Antibody Fv design review: YajD

Target, the putative HNH nuclease YajD: MSEYKTIEQKRKFYKSTGWKKLRQLALERDNHECQWCKKDGKVTHKDAATLEIDHVKEIEDYPELAYDLENLRTLCKHHHNKRHNRFDGKATKGINWDDEKW

Starting Fv (numbered sequentially per chain; H: heavy, L: light, target residues unprefixed): VH: QVQLQQSGAEVMKPGASVKISCKGTGYDITDYYLEWVKQRPGHGLERIGEIFPFINIANYNEKFRGKATFTADKSSKTAYMQLSSLTSEDSAVYYCARRGVTRGSFDYWGQGTSVTVSS VL: DVLMTQTPLSLPVSLGDQASISCRSSQSSLDYGYNNPLEWYLQKPGQSPKLLIYKDSNRASGVPDRFSGSGSGTDFTLKISRVEAEDLGVYYCFQRPLRQSTFGGGTKLEIK

This is the structural model for those sequences.
């Protein structure tokens, strides 16, 4: 079982071709729409906002779920930041936690 | 058109191993999760587990850990399930099924492979 | 682990009757904030299973509109408004909570 504890381990994961393929599967499953916006009764499609793939259970603590499609959801950047509490001006620099760009 | 073609019926002795194949045509099996499902005579469907051949990652129902082993050959577009240490409890029809992307459900099923373990 | 309980185990009907099949999950799809959509499959005698309903209530391609799925949380129902001979077989529900995907025990729809 792989581990994703260090920044380097997470970087390797998010740059892998396996992750990129899985990310595409999750986006297609979700019709390229933010799932939290959809729950709020709104449509936020890839044409209107940047979409990111969020691990429901963090891979740092649940490495066995890193490639589990049920553990992935599509969020717009706003909801992805809200999910990780990144609006307070203390946004971390560097490596993304989940389906962030590398 | 998408099709999953499974290997033919097997008659095996207790203690042997068997390897069942599932060949995908009309699509690339490396792009989709593939599930394996067991059905004993007179019983319901039982999930064995899944493989994602693109990265060669398999997830097993804990009941089948150590019993079933999944592999895939990307060049022949064929997935395999090996069952080890066969007993009469392993006598069943075994299905492979593709997990569809848009619906997330098992949209195509193989025809099934009958395995009979006789003393 | 998630346990899927189907009732009844056997449902004898006459052609043209309405049929109703229940599926109960031991885990609510709403309890964890995860979307755990429920699926329905039909296995006709001598055939592989075939998808009928996905995401609780959506009919798969080619499935007649006499089939309808409903429910949420822990309780789900498949209804057949007018049973035809081609509807006979065993119906299974299926749900995918994180790595705990499982089938219900099945409901055999058969002629009285």

All structures and binding effects here are model predictions, and experiments might show something different.

Step 1. H:D31F + L:L98A replaces an aspartate salt-bridged to K21 and a CDR-L3 leucine lying against K57, E70 and N71. The pair yields a binder predicted to grip the target less firmly than the starting design, which remains the reference. H:F31 meets K21 without the salt bridge, while L:A98 offers only a backbone hydrogen bond to E70. Lost charge pairing or lost packing could be responsible, although L:R99 gains a salt bridge to D68.

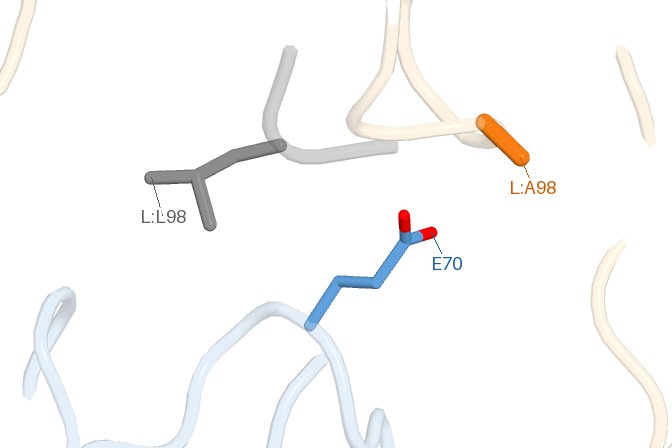
L:L98A beside E70, with the old binder laid onto the new pose; in close-ups the old side chain is gray, the new one orange and target residues blue. Throughout, dashed lines are the polar contacts of just the one model drawn; the discussion ignores those that don't recur across predictions.

Step 2. L:R96Y changes a CDR-L3 arginine that rests against E70. In this variant, the modelled bond with the target is weaker than in the reference, and the substitution is dropped. The binder cannot be placed reliably, so its contacts are unknown. A positive side chain plausibly suits the acidic E70 better than a neutral ring.

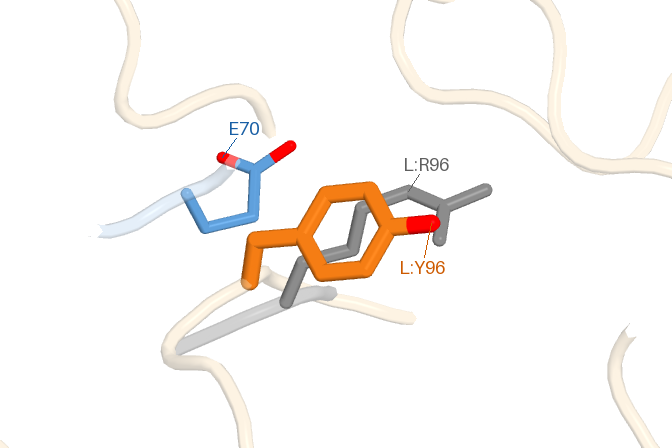
L:R96Y beside target residue E70.

Step 3. H:F52I + L:L98T alters the CDR-H2 ring covering K21 and L25 and the leucine on K57, E70 and N71. Carrying both, the design is predicted to be a far weaker binder than the reference, and neither is kept. No dependable pose emerges. The smaller, beta-branched side chains may fit these sites poorly, but their effects cannot be separated.

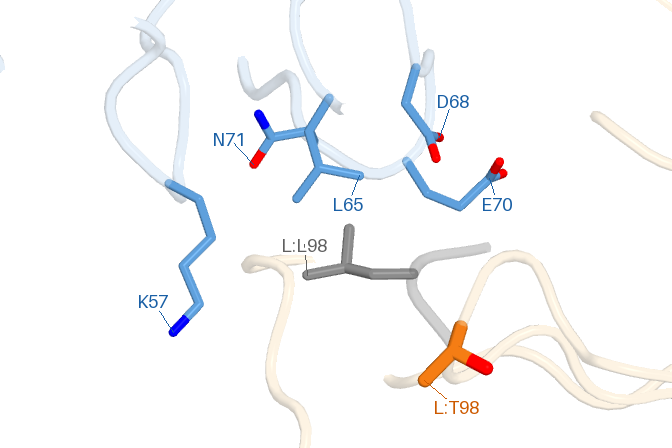
L:L98T near K57, L65, D68, E70 and N71, with the variant laid onto the earlier design's pose.

Step 4. H:I55L + L:R96G + L:L98I + L:R99E changes an isoleucine touching G18 and Y67, along with the CDR-L3 residues meeting K57, E64, L65, E70 and N71. With these, the design's predicted binding ranks far below the reference, which stands. The placement is too uncertain to supply contacts. One possible cause is that removing both arginines and adding a glutamate makes the loop a poor match for E64, D68 and E70.

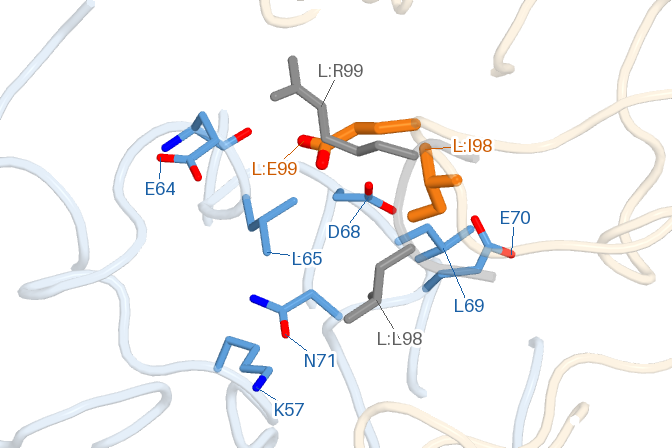
L:L98I + L:R99E near K57, E64, L65, D68 and E70, with the variant laid onto the earlier design's pose.

Step 5. H:R99Y + L:Y34M replaces a CDR-H3 arginine that touches L69 and pairs with E70, and a CDR-L1 tyrosine on V56. The variant's computed affinity stays roughly level with the reference, and it is not adopted. H:Y99 still lies against L69, while L:M34 makes no lasting contact. This suggests that neither the salt bridge nor the V56 contact is essential here, unless the substitutions offset each other.

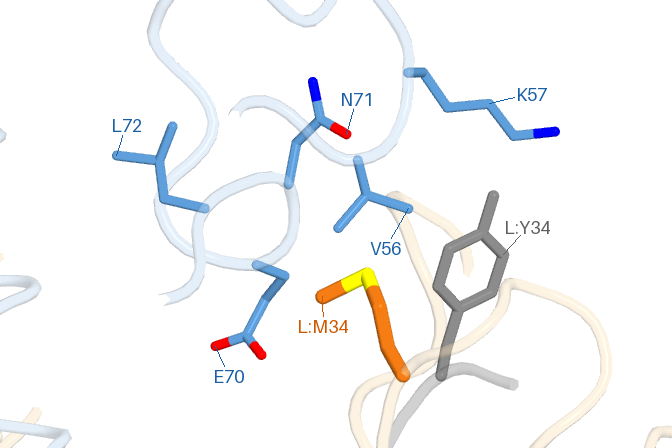
L:Y34M with V56, K57, E70, N71 and L72.

Step 6. L:P97L changes a CDR-L3 proline that has no persistent contact with the target. With it, the binder's predicted hold tightens, and the variant becomes the reference. L:L97 only grazes E70, and H:I55 loses touch with G18, so the contacts do not explain the gain. Releasing the proline's backbone constraint may let the loop settle more comfortably.

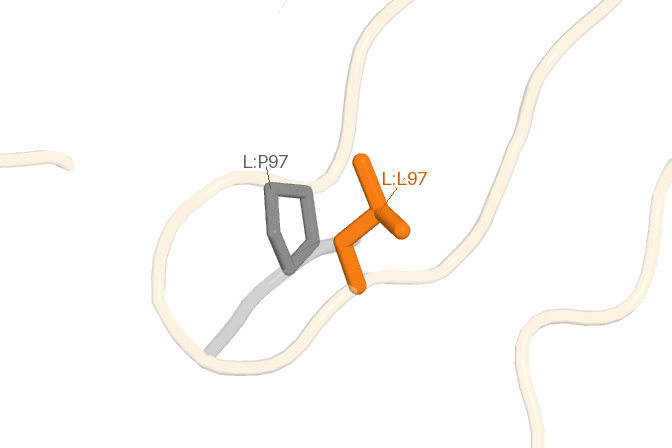
L:P97L, with no target residue close enough to be drawn.

Step 7. L:R96K + L:L98I swaps an arginine now just brushing E70 and a leucine on L65, E70 and N71. The pair yields a binder expected to grip about as firmly as the reference, which is retained. L:K96 lies against E70, and L:I98 adds V56 and K57 to the leucine's partners. Conserving charge and hydrophobic bulk appears tolerable, though the wider contact brings no evident benefit.

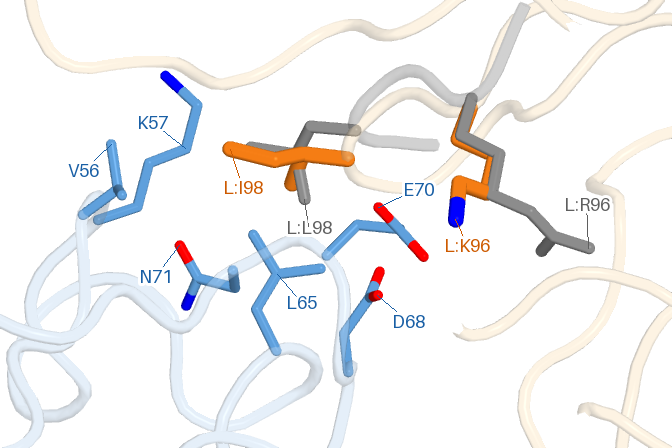
L:R96K + L:L98I among V56, K57, L65, D68, E70 and N71.

Step 8. H:Y33I + L:P37R replaces a CDR-H1 tyrosine that touches L22, L25 and L69 and hydrogen-bonds to the Y67 backbone, plus a CDR-L1 proline with no stable contact. In this variant, the modelled bond with the target is stronger, making it the new reference. The pose shifts: H:I33 keeps L25 and L69, L:R37 forms a salt bridge with E70, H:F52 reaches L22 and H:R103 hydrogen-bonds to N31. The new charge pair and a compact aliphatic group among the leucines could each contribute.

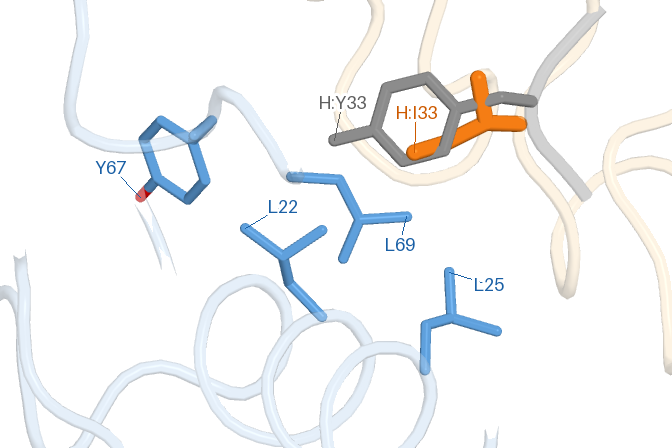
H:Y33I with L22, L25, Y67 and L69.

Step 9. H:F54R changes a CDR-H2 ring resting on T17, G18 and K21. The variant's predicted affinity sinks below the reference, so the phenylalanine stays. H:R54 contacts K21, bringing like charges together, and no longer covers T17 or G18; H:R103 also leaves N31. Repulsion and reduced nonpolar packing are the likely costs.

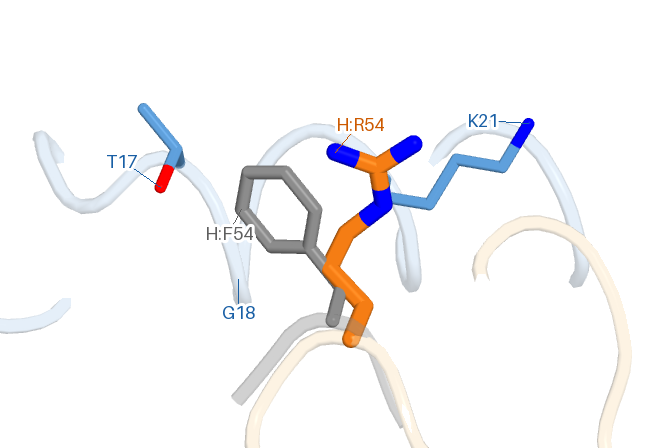
H:F54R beside T17, G18 and K21.

Step 10. H:I57K + L:N35E + L:L98P + L:R99G alters an isoleucine on Y67, an asparagine with no regular partner, a leucine spanning K57, L65, D68, E70 and N71, and an arginine on L65. With these, the design ranks above the reference in predicted binding and replaces it. H:K57 keeps Y67, L:E35 forms a salt bridge with K38, L:P98 sits on E70 and N71, and the L:G99 backbone hydrogen-bonds to D68. The proline and glycine may shape a favorable turn, but the added salt bridge could matter as much.

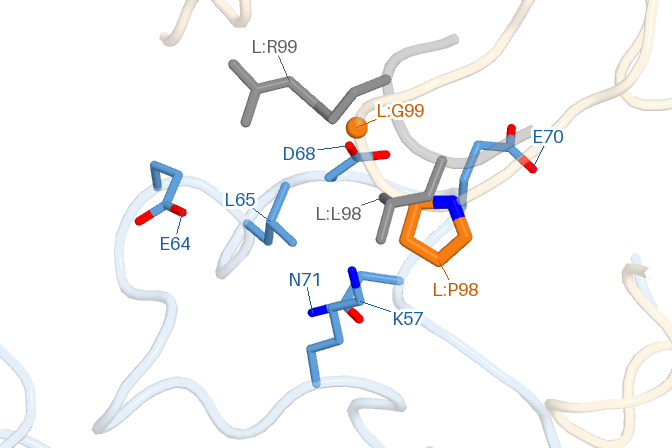
L:L98P + L:R99G with K57, E64, L65, D68, E70 and N71.

Step 11. H:F52L + H:V101T + L:Y34L + L:S101P involves both chains. The phenylalanine covers K21, L22 and L25, and the valine meets L25 and E28. The tyrosine touches V56 and R73 and hydrogen-bonds to the E70 backbone, while the serine skims E70. The variant's computed affinity rises, and it becomes the reference. H:T101 keeps L25 and gains a backbone-to-backbone hydrogen bond with R29, L:L34 retains V56 and R73, and H:L52 and L:P101 make only glancing contact. Nearby, H:F54 reaches L25 and H:N59 bonds to the Y67 backbone. Trimming the rings may allow closer backbone pairing, though no substitution is isolated.

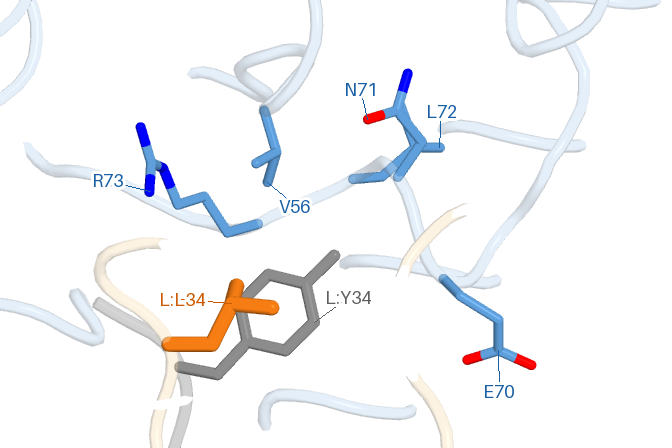
L:Y34L with V56, E70, N71, L72 and R73.

Step 12. H:F54Y + L:G33N + L:R37I + L:P98A changes the ring on K21 and L25, a glycine whose backbone bonds to W36 and R73, an arginine bonded to the E70 and L72 backbones, and the proline on V56, E70 and N71. With these, the modelled hold loosens greatly, and the reference stands. The pose shifts, L:N33 and L:I37 disengage, H:Y54 merely brushes T17, and L:A98 lacks the V56 contact. Losing the CDR-L1 hydrogen bonds is a plausible cause, alongside the reduced packing.

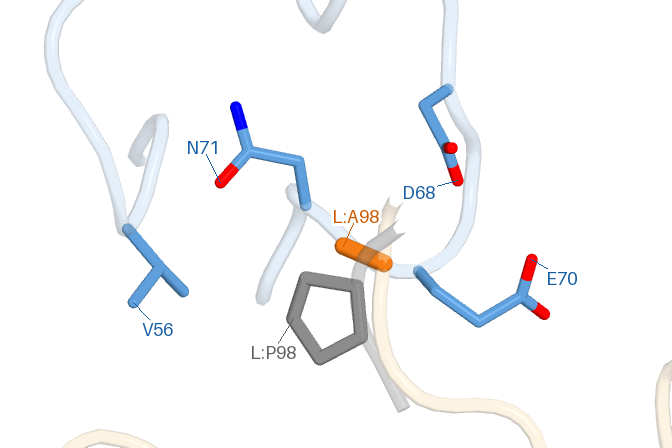
L:P98A with V56, D68, E70 and N71.

Step 13. H:T101E + L:P98Y + L:G99K + L:P101R replaces the threonine on L25 and R29, the proline on V56, E70 and N71, the glycine bonded to D68, and a proline grazing E70. The set yields a binder predicted to grip far less firmly than the reference, and is discarded. H:E101 loses contact, although L:Y98 reaches K57 and L65, L:K99 keeps the D68 bond, and L:R101 forms salt bridges with D68 and E70. The lost CDR-H3 contacts or strain in a bulkier CDR-L3 may outweigh those charge pairs.

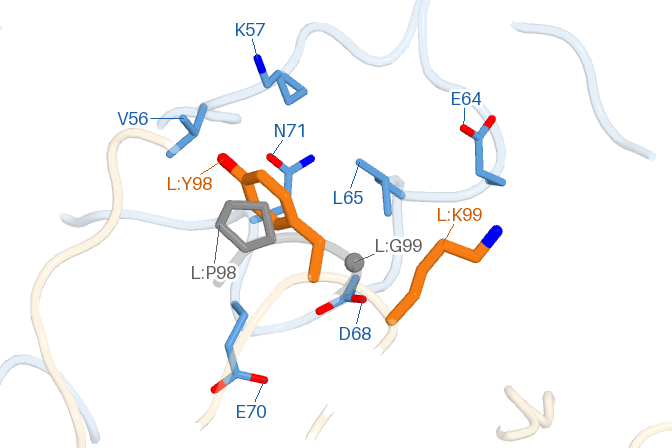
L:P98Y + L:G99K among V56, K57, L65, D68, E70 and N71.

Step 14. H:R99L removes the arginine that lies on L69 and pairs with E70. In this variant, the computed bond is about as strong as in the reference, which is kept. H:L99 only skims L69, while L:R37 takes up a salt bridge with E70. That compensation may explain why the heavy-chain arginine seems dispensable, consistent with step 5.

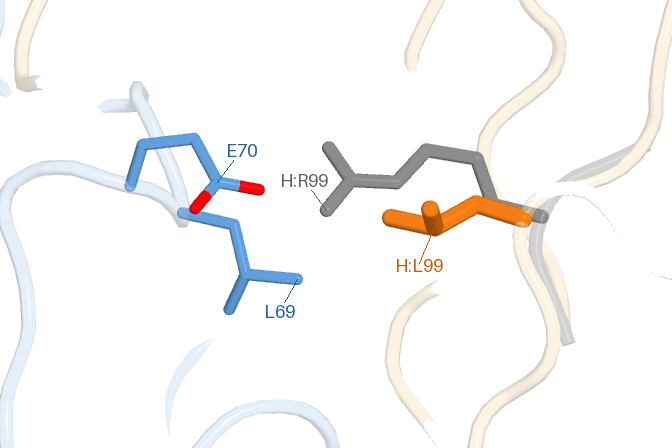
H:R99L beside L69 and E70.

Step 15. H:S105A changes a CDR-H3 serine with no sustained target contact. Carrying it, the design is expected to bind much like the reference, and the serine stays. H:A105 likewise has no partner, so the hydroxyl probably matters little. New contacts elsewhere, from H:F54 and H:I55 to K21 and from L:R37 to E70, bring no clear gain.

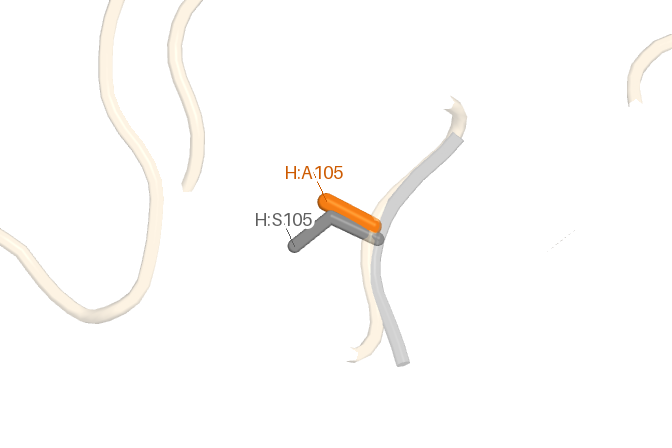
H:S105A, with no target residue near enough to be drawn.

Step 16. H:R99M + H:G104D + L:L34E + L:L97Y alters the arginine on L69 and E70, a glycine brushing R29, the leucine on V56 and R73, and a leucine grazing E70. With these, predicted binding ranks far below the reference, and none is kept. H:D104 meets R29 but sits near the like-charged E70, and L:E34 keeps R73 but loses V56. H:M99 and L:Y97 make only faint contact, and L:G33 loses its bond to W36. Since H:R99 tolerates other replacements, the added acids are the likelier culprits, though this is not isolated.

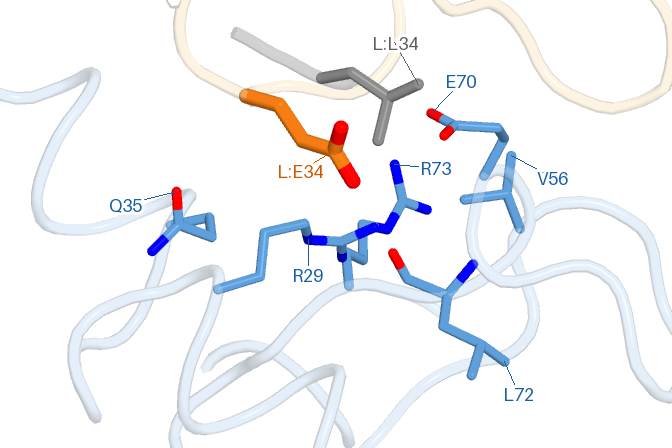
L:L34E with R29, Q35, V56, E70, L72 and R73.

The best design overall is the step 11 variant, which also carries the substitutions of steps 6, 8 and 10. It is predicted to bind far better than the start, with a confidently modelled interface.

Final sequence: VH: QVQLQQSGAEVMKPGASVKISCKGTGYDITDYILEWVKQRPGHGLERIGEILPFINKANYNEKFRGKATFTADKSSKTAYMQLSSLTSEDSAVYYCARRGTTRGSFDYWGQGTSVTVSS VL: DVLMTQTPLSLPVSLGDQASISCRSSQSSLDYGLENRLEWYLQKPGQSPKLLIYKDSNRASGVPDRFSGSGSGTDFTLKISRVEAEDLGVYYCFQRLPGQPTFGGGTKLEIK

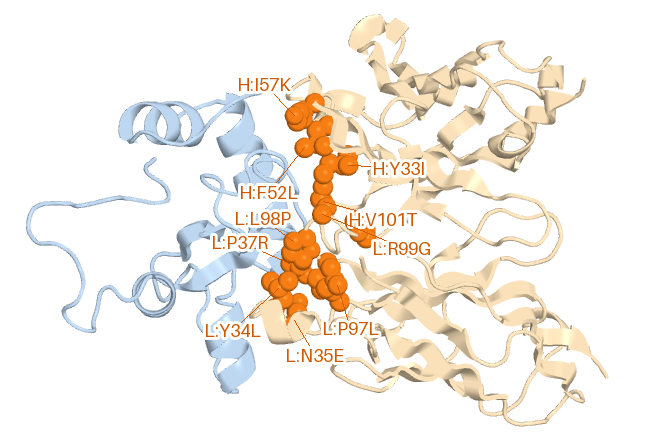
The whole final complex, with the target pale blue, the binder pale orange and side chains that differ from the start as orange spheres.

On the heavy chain, the predictions favor nonpolar cover for K21, L25 and L69: a compact aliphatic residue such as H:I33, and H:F54 in preference to arginine. H:I55 and H:K57 lie against Y67, H:N59 bonds to its backbone, and H:T101 combines packing on L25 with a backbone bond to R29.

On the light chain, they favor positive side chains around E70, with arginine at L:37 and arginine or lysine at L:96. The preferred design has a hydrophobic L:L34 on V56 and R73, leucine over proline at L:97, L:P98 against V56, E70 and N71, and glycines at L:33 and L:99 making backbone hydrogen bonds. Among the gains, only L:P97L is isolated, so the others are supported as groups.

The predictions argue against a positive charge at H:54 beside K21 and against tyrosine at L:96. Less directly, they disfavor adding acids near E70, disturbing the CDR-L1 hydrogen bonds and crowding CDR-L3 with large side chains. H:R99 and H:S105 appear open to change, and extra salt bridges alone do not ensure better predicted binding.